# Reading a minibinder's interface, mutation by mutation

The surface this binder covers is made largely of loops, together with parts of neighbouring strands and the C-terminal helix. It belongs to a CobQ/CobB/MinD/ParA nucleotide binding domain-containing protein from Campylobacterales, and the sequence may represent just one domain. The binder has 65 residues and two helices. Every structure and every effect on binding described here is computed, not measured.

Target: MIISVINKKGGVGKTPISFSLAKDLGYYLQSNDNSVIESIYPDMAKISSNPEIIENCVYDFGGFVSSGVLPILKASAAILIPTSNDYNSILRTVETIEEIQPLNENLFIVVTKTEKESDFETVKSAINQHFDNLEFFELRLSKAFKNTIETGLSLTELYHETPLSKSAYKTVYRQYKTILDLFKGE

Starting binder: MTSEQRQAAYYRKIAGRKYRKFERYAASLERSGDRSPASLAKEERLEGSALRHQEQYLRARRAAR

Here is the predicted structure of the unmutated complex.
Amino acid sequence: MIISVINKKGGVGKTPISFSLAKDLGYYLQSNDNSVIESIYPDMAKISSNPEIIENCVYDFGGFVSSGVLPILKASAAILIPTSNDYNSILRTVETIEEIQPLNENLFIVVTKTEKESDFETVKSAINQHFDNLEFFELRLSKAFKNTIETGLSLTELYHETPLSKSAYKTVYRQYKTILDLFKGE
Amino acid sequence: MTSEQRQAAYYRKIAGRKYRKFERYAASLERSGDRSPASLAKEERLEGSALRHQEQYLRARRAAR
């Protein structure tokens, strides 16, 4: 399968999600955005301004570039759009959906960095004022996202590292696993 | 499991989610008696999405043979 993770807005958790999915699925990872993926996922990750369509790959896009992004979005089995709970992030997410939805209907909004019980429903309701056929996931605010990048461990590997990790990351790992399980075979 | 079989299994899940979304909305309109043009237009969009995703699944299933 081909899976894309995209938002124009930085700091919404794209790279921890794309890296974790790629590693947990045994997929390649390509990005057009500056990151540490080649260091933490050697031989399986590539940064390129002109990414190529390959099978069993996750793509981490910081925005639209004319040379390669649109064909990959069209070919994607899923497009994940991470968003945080601030107004500017929601606005950028609406813009991103408007550009992508005509190309591919398999969009998943991933509401990241949630803290209050109401945060997910607030973001979901705000986005649903503009659209009526979107699917939503939640990922709680957690140090796990920073720690995946710092250690080179996926969210799954990080969760299983120690008994303390299982306690600390229980909620965010359960949420992430609902996303991962979309793409795992039966 | 092949890459084609995995993709077919994924599209089966997605088609099921779209069908359930359509079915729940249609049932809610029946319960409320809401026949407004806006509600019927939304129902039609959800049904169209469910049918397109069913076709996507069937194509992926044939490719996985």

Mutations are always in the binder, and target residues are marked as such. Each mutant is built from, and compared with, the running best, initially the starting binder.

## p.Arg6Ile/p.Lys13Arg/p.Arg17Gln

Q: How does p.Arg6Ile/p.Lys13Arg/p.Arg17Gln, all in helix 1, fare?

A: It scores far below the starting binder. Originally, Arg6 rests against target Met1, Lys13 hydrogen-bonds to the backbone of target Asp181 and Lys184, and Arg17 forms a salt bridge with target Glu135. Neutral glutamine cannot supply that charge, but the mutant cannot be placed reliably, so the cause is uncertain.

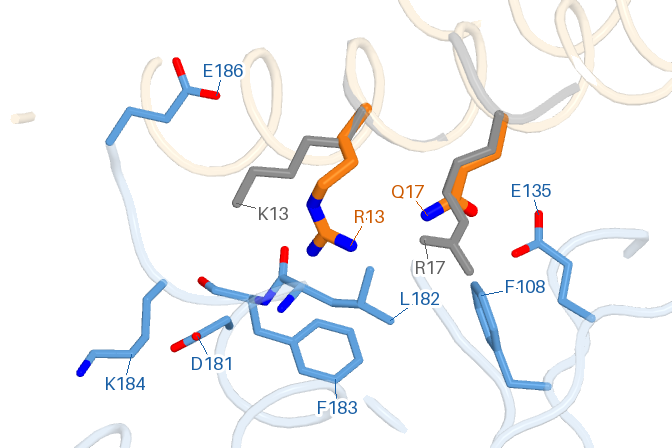
Close-up of p.Lys13Arg/p.Arg17Gln, overlaid on the earlier pose near target Glu135, Asp181 and Lys184, with old side chains gray, new ones orange and target residues blue. Each close-up shows one of several predicted models, with close polar atoms joined by dashes; the discussion ignores those that don't recur across predictions.

## p.Arg17Lys/p.Lys21Glu/p.Ser49Lys

Q: What does p.Arg17Lys/p.Lys21Glu/p.Ser49Lys do?

A: Predicted affinity is lower. Lys17 keeps the salt bridge to target Glu135. Further along helix 1, Glu21 gives up hydrogen bonds to target Asn133 and the Leu134 backbone, and brings negative charge near that same glutamate. In helix 2, Lys49 loses serine's hydrogen bond to target Asn133. Repulsion and lost bonds may both contribute.

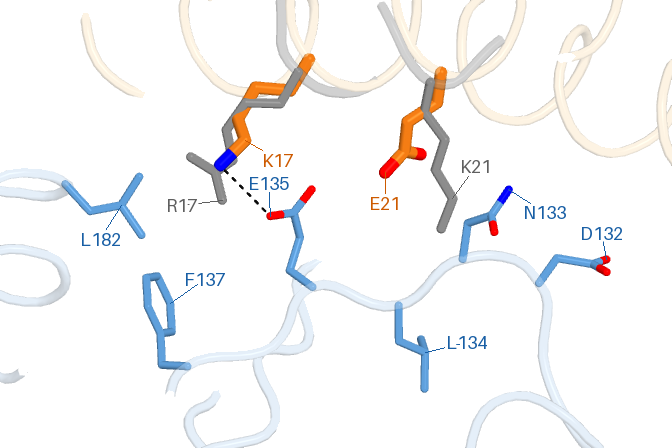
Close-up of p.Arg17Lys/p.Lys21Glu with target Asn133, Leu134 and Glu135.

## p.Gln7Gly

Q: What happens with p.Gln7Gly, early in helix 1?

A: It ranks lower. Gln7 lies against target Met1, which glycine only grazes. Arg6 also loses that methionine, and Ser3 its hydrogen bond to target Asn56. Glycine lacks a side chain and favors helices poorly, so it probably loosens this end.

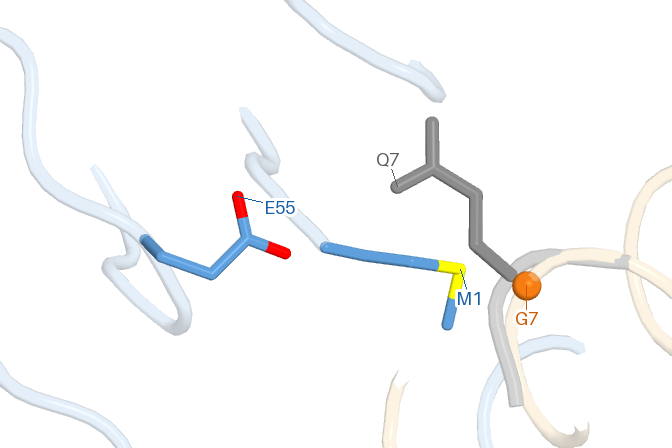
Close-up of p.Gln7Gly with target Met1 and Glu55.

## p.Gln7Lys/p.Ala8Ser/p.Ala50Gln

Q: Where does p.Gln7Lys/p.Ala8Ser/p.Ala50Gln rank?

A: Far lower, and with no dependable binding pose. Of the original residues, only Gln7 steadily touches the target, at Met1; Ala8 in helix 1 and Ala50 in helix 2 do not. The contacts leave the size of the drop unexplained.

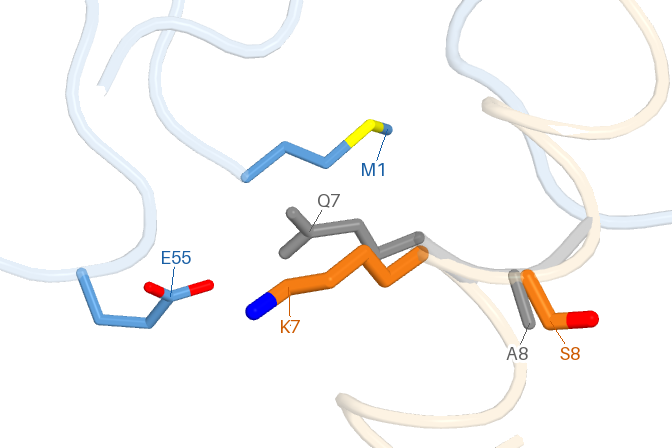
Close-up of p.Gln7Lys/p.Ala8Ser, overlaid on the earlier pose near target Met1 and Glu55.

## p.Arg6Met/p.Tyr11Phe/p.Arg52Pro

Q: How does p.Arg6Met/p.Tyr11Phe/p.Arg52Pro compare?

A: It comes out far behind in the prediction, and its placement is unreliable. Beforehand, Arg6 touches target Met1, Tyr11 touches target Ala77, and Arg52 pairs with target Glu105. Proline removes that charge and may disrupt helix 2, making it a plausible but unproven culprit.

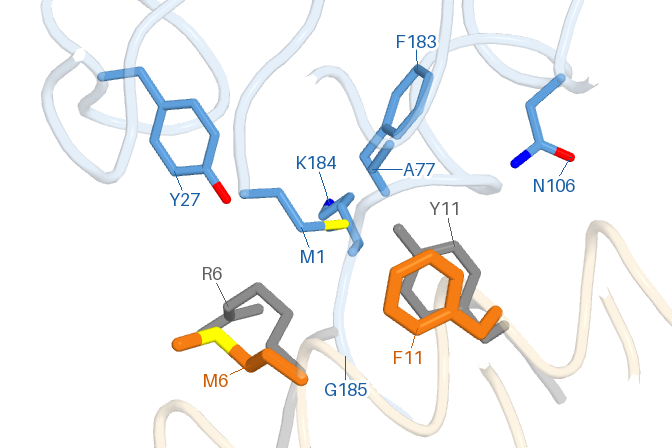
Close-up of p.Arg6Met/p.Tyr11Phe, overlaid on the earlier pose near target Met1 and Ala77.

## p.Tyr10Leu

Q: What is the effect of p.Tyr10Leu, in helix 1?

A: It is predicted to boost binding and becomes the running best. Tyr10 nestles among target Met1, Ala77, Leu182 and Phe183, hydrogen-bonding to the Ala77 backbone. Leucine gives up that bond and the Met1 contact but keeps the rest. Arg6 also slips from target Met1, while Ser3 gains a bond to its backbone, Gln7 reaches target Ala77 and Lys13 meets target Leu182. A smaller nonpolar side chain may let the helix settle better into this hydrophobic patch.

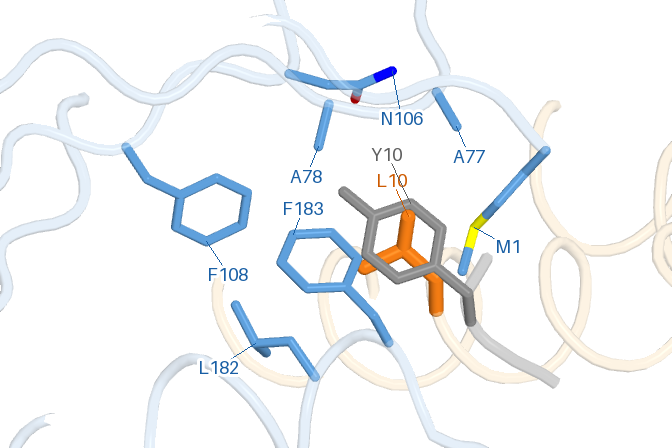
Close-up of p.Tyr10Leu with target Met1, Ala77, Leu182 and Phe183.

## p.Arg6Lys/p.Leu10Gly/p.Lys42Arg

Q: What follows from p.Arg6Lys/p.Leu10Gly/p.Lys42Arg?

A: Predicted affinity is much lower, and no trustworthy pose emerges. The swaps at Arg6, now only skimming the target, and Lys42, against target Asp132, preserve charge. Glycine removes the side chain covering target Ala77, Leu182 and Phe183, which seems the likeliest cause.

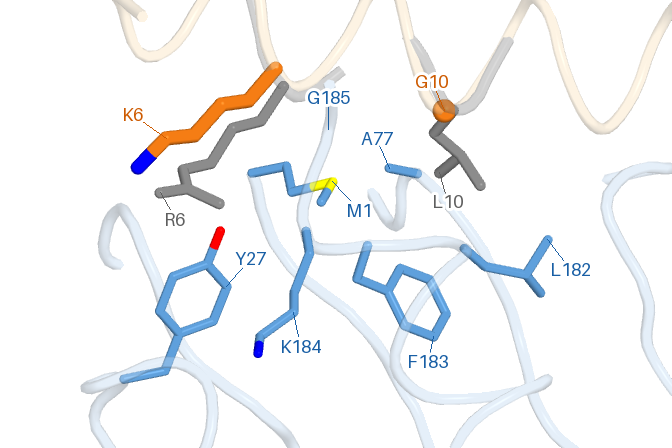
Close-up of p.Arg6Lys/p.Leu10Gly, overlaid on the earlier pose near target Ala77, Leu182 and Phe183.

## p.Arg6Asp/p.Arg45Asn/p.Arg52Asn

Q: How does p.Arg6Asp/p.Arg45Asn/p.Arg52Asn perform?

A: It scores far below the running best. Position 6 makes only glancing contact either way. In helix 2, Asn45 loses the salt bridge to target Asp132, and Asn52 trades the one to target Glu105 for a hydrogen bond. Ser3 also lets go of target Asn56. Short, neutral side chains probably suit these acidic partners less well.

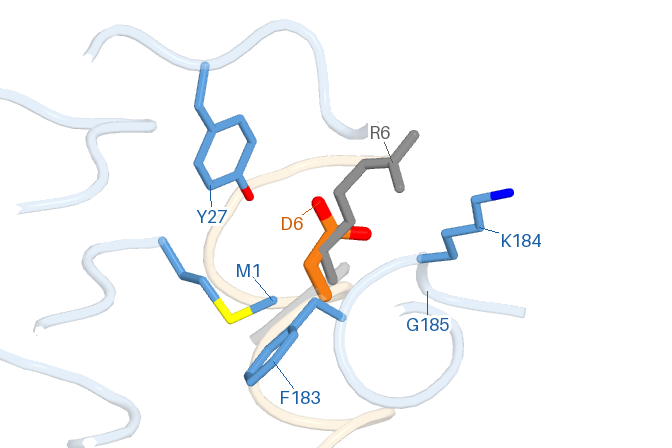
Close-up of p.Arg6Asp with target Met1, Tyr27 and Gly185.

## p.Tyr11Pro/p.Lys42Leu/p.Arg52Val

Q: What comes of p.Tyr11Pro/p.Lys42Leu/p.Arg52Val?

A: The mutant ranks far lower. Leu42 still touches target Asp132, but Pro11 loses target Ala77 and Val52 loses the salt bridge to target Glu105. Ser3's hydrogen bonds to target Met1, Glu55 and Asn56 disappear, suggesting that proline distorts the start of helix 1.

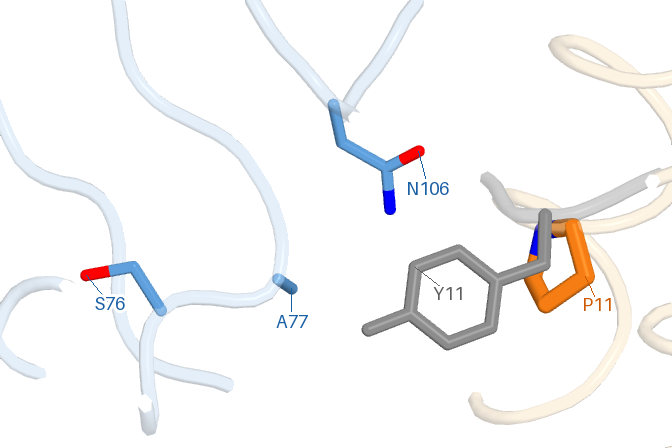
Close-up of p.Tyr11Pro with target Ser76, Ala77 and Asn106.

## p.Lys42Phe/p.Leu46Phe/p.His53Ile

Q: How does helix 2 take p.Lys42Phe/p.Leu46Phe/p.His53Ile?

A: The mutant is predicted to diminish binding sharply and cannot be positioned with confidence. Originally, Lys42 and Leu46 lie against target Asp132 and Asn133, and His53 hydrogen-bonds to target Asn106. Bulky rings may fit these polar loops poorly, and isoleucine's side chain cannot hydrogen-bond.

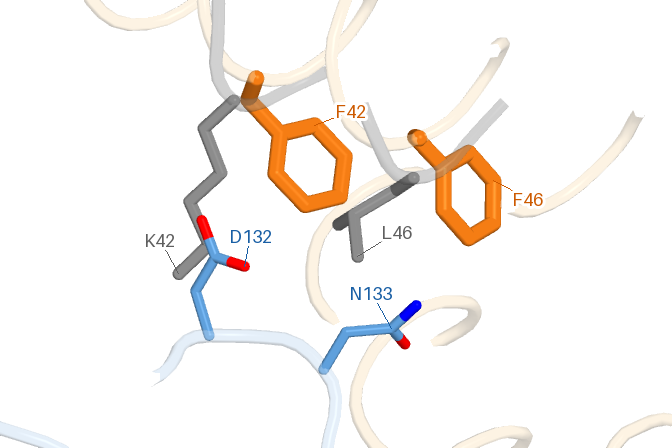
Close-up of p.Lys42Phe/p.Leu46Phe, overlaid on the earlier pose near target Asp132 and Asn133.

## p.Arg6Ala/p.Ala9Arg/p.Tyr11Phe

Q: Where does p.Arg6Ala/p.Ala9Arg/p.Tyr11Phe, all in helix 1, land?

A: It comes out ahead in the prediction, and all three mutations carry forward. Position 6 stays marginal, and Phe11 keeps tyrosine's contact with target Ala77. Whereas Ala9 only brushes target Gly185, Arg9 hydrogen-bonds to the backbone of target Phe183, Lys184 and Gly185. Lys13 adds a bond to the target Leu182 backbone. Arginine suits the exposed carbonyls at a helix end and may drive the gain, though it is not tested alone.

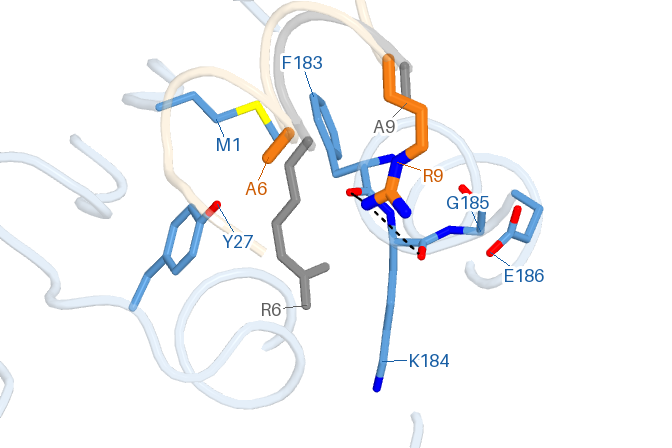
Close-up of p.Arg6Ala/p.Ala9Arg with target Met1, Phe183, Lys184 and Gly185.

## p.Gly16Leu/p.Lys21Arg/p.Arg61Glu

Q: What does p.Gly16Leu/p.Lys21Arg/p.Arg61Glu change?

A: Predicted affinity is higher, making this the running best. Arg21 retains lysine's contacts with target Asn133, the Leu134 backbone and Glu135, and adds a hydrogen bond to that asparagine. Positions 16 and 61 have no lasting target contact before or after, although replacing glycine may steady helix 1. The credit cannot be divided.

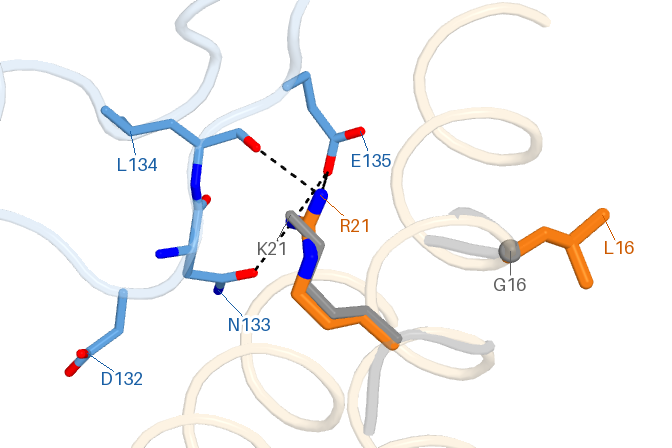
Close-up of p.Gly16Leu/p.Lys21Arg with target Asn133, Leu134 and Glu135.

## p.Ile14Tyr

Q: How does p.Ile14Tyr, midway along helix 1, score?

A: Below the running best. Tyrosine keeps isoleucine's contacts with target Asn106 and Phe108, reaches target Leu182 and hydrogen-bonds to the target Ala77 backbone. However, Lys13 loses its contact with target Leu182 and its bond to the Gly185 backbone, and Arg17 no longer lies snugly against target Glu135. The larger ring appears to gain contacts at its neighbours' expense.

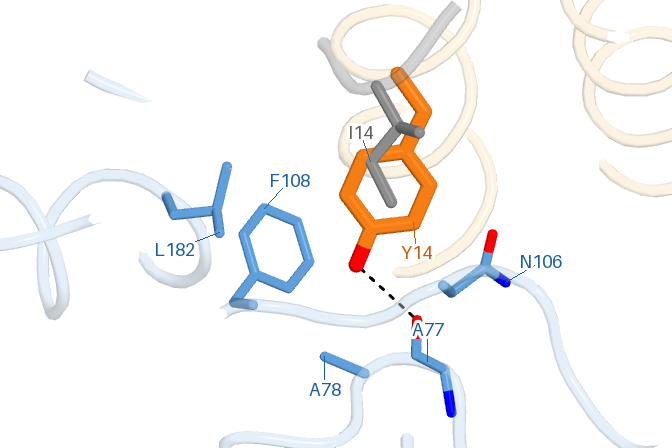
Close-up of p.Ile14Tyr with target Ala77, Asn106, Phe108 and Leu182.

## p.Leu10Tyr/p.Phe11Tyr/p.Arg62Ala

Q: What is the result of p.Leu10Tyr/p.Phe11Tyr/p.Arg62Ala?

A: It comes out behind in the prediction. Tyr10 covers the same patch as leucine and regains its bond to the target Ala77 backbone. Position 11 still touches that alanine, and position 62, in helix 2, remains off the interface. Yet Gln7 loses target Ala77 and Ile14 loses target Asn106. This fits the earlier preference for Leu10, though the other mutations may contribute.

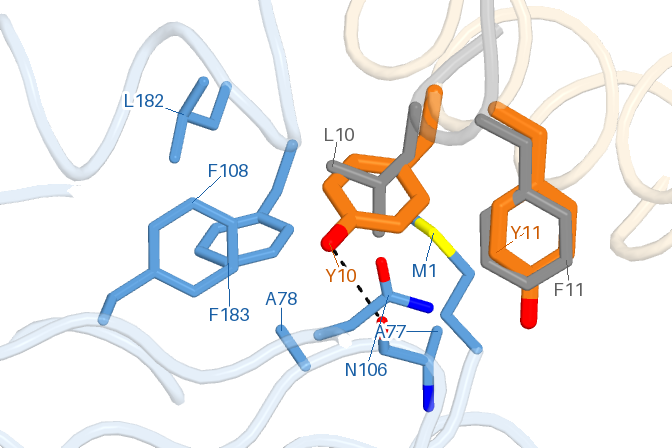
Close-up of p.Leu10Tyr/p.Phe11Tyr with target Met1, Ala77, Leu182 and Phe183.

## p.Arg17Leu/p.Leu46Tyr/p.Arg52His

Q: How does p.Arg17Leu/p.Leu46Tyr/p.Arg52His rank?

A: Much lower than the running best. Leu17 loses the salt bridge to target Glu135, and His52 only grazes its former partner, target Glu105. Tyr46 gives up leucine's contact with target Asn133, and Arg21 its hydrogen bond there. Losing charge pairs on both helices probably explains much of the drop.

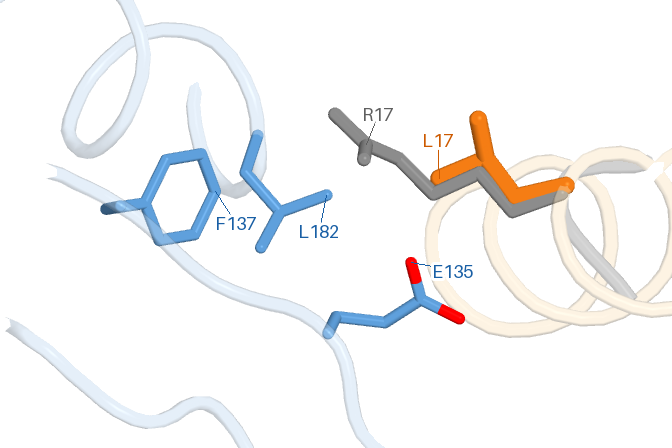
Close-up of p.Arg17Leu with target Glu135, Phe137 and Leu182.

## What this target wants from a binder

The overall best design carries p.Arg6Ala/p.Ala9Arg/p.Tyr10Leu/p.Tyr11Phe/p.Gly16Leu/p.Lys21Arg/p.Arg61Glu. It ranks far higher than the start, with a confidently predicted interface.

Final binder: MTSEQAQARLFRKIALRKYRRFERYAASLERSGDRSPASLAKEERLEGSALRHQEQYLRAERAAR

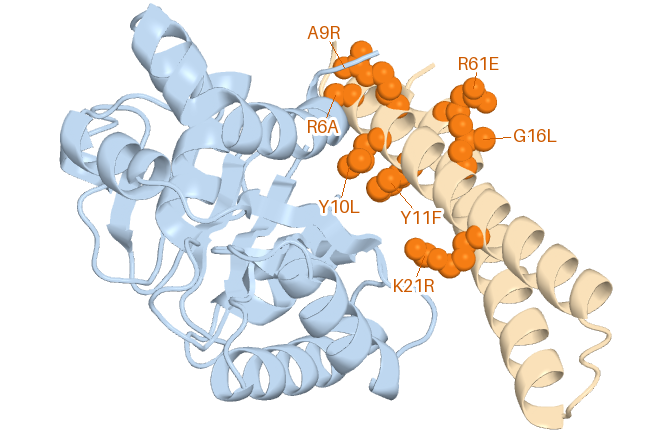
The final complex, with the target pale blue, the binder pale orange and side chains that differ from the start as orange spheres.

At the centre, the predictions favor medium-sized hydrophobic side chains: Leu10 against target Met1, Ala77, Leu182 and Phe183, and Ile14 against target Phe108 and Asn106. Beside them, Phe11 and Gln7 cover target Ala77.

Around that centre, they favor long, positive side chains. Arg17, Lys18 and Arg21 pair with target Glu135, Arg45 with target Asp132, Arg52 with target Glu105, and Arg12 with target Glu186, while Arg9 and Lys13 bond to the backbone near the target's C-terminus. Hydrogen bonds complete the interface, from Ser3 to target Glu55 and Asn56, Ser49 to target Asn133, and His53 and Gln56 to target Asn106.

The predictions disfavor tyrosine at positions 10 and 14, despite its extra hydrogen bond, and glycine at position 7. On weaker evidence from combined mutations, they also argue against glycine at 10, proline within the helices, negative charge near target Glu135, aromatic rings at 42 and 46, and giving up the salt bridges at 17, 45 and 52.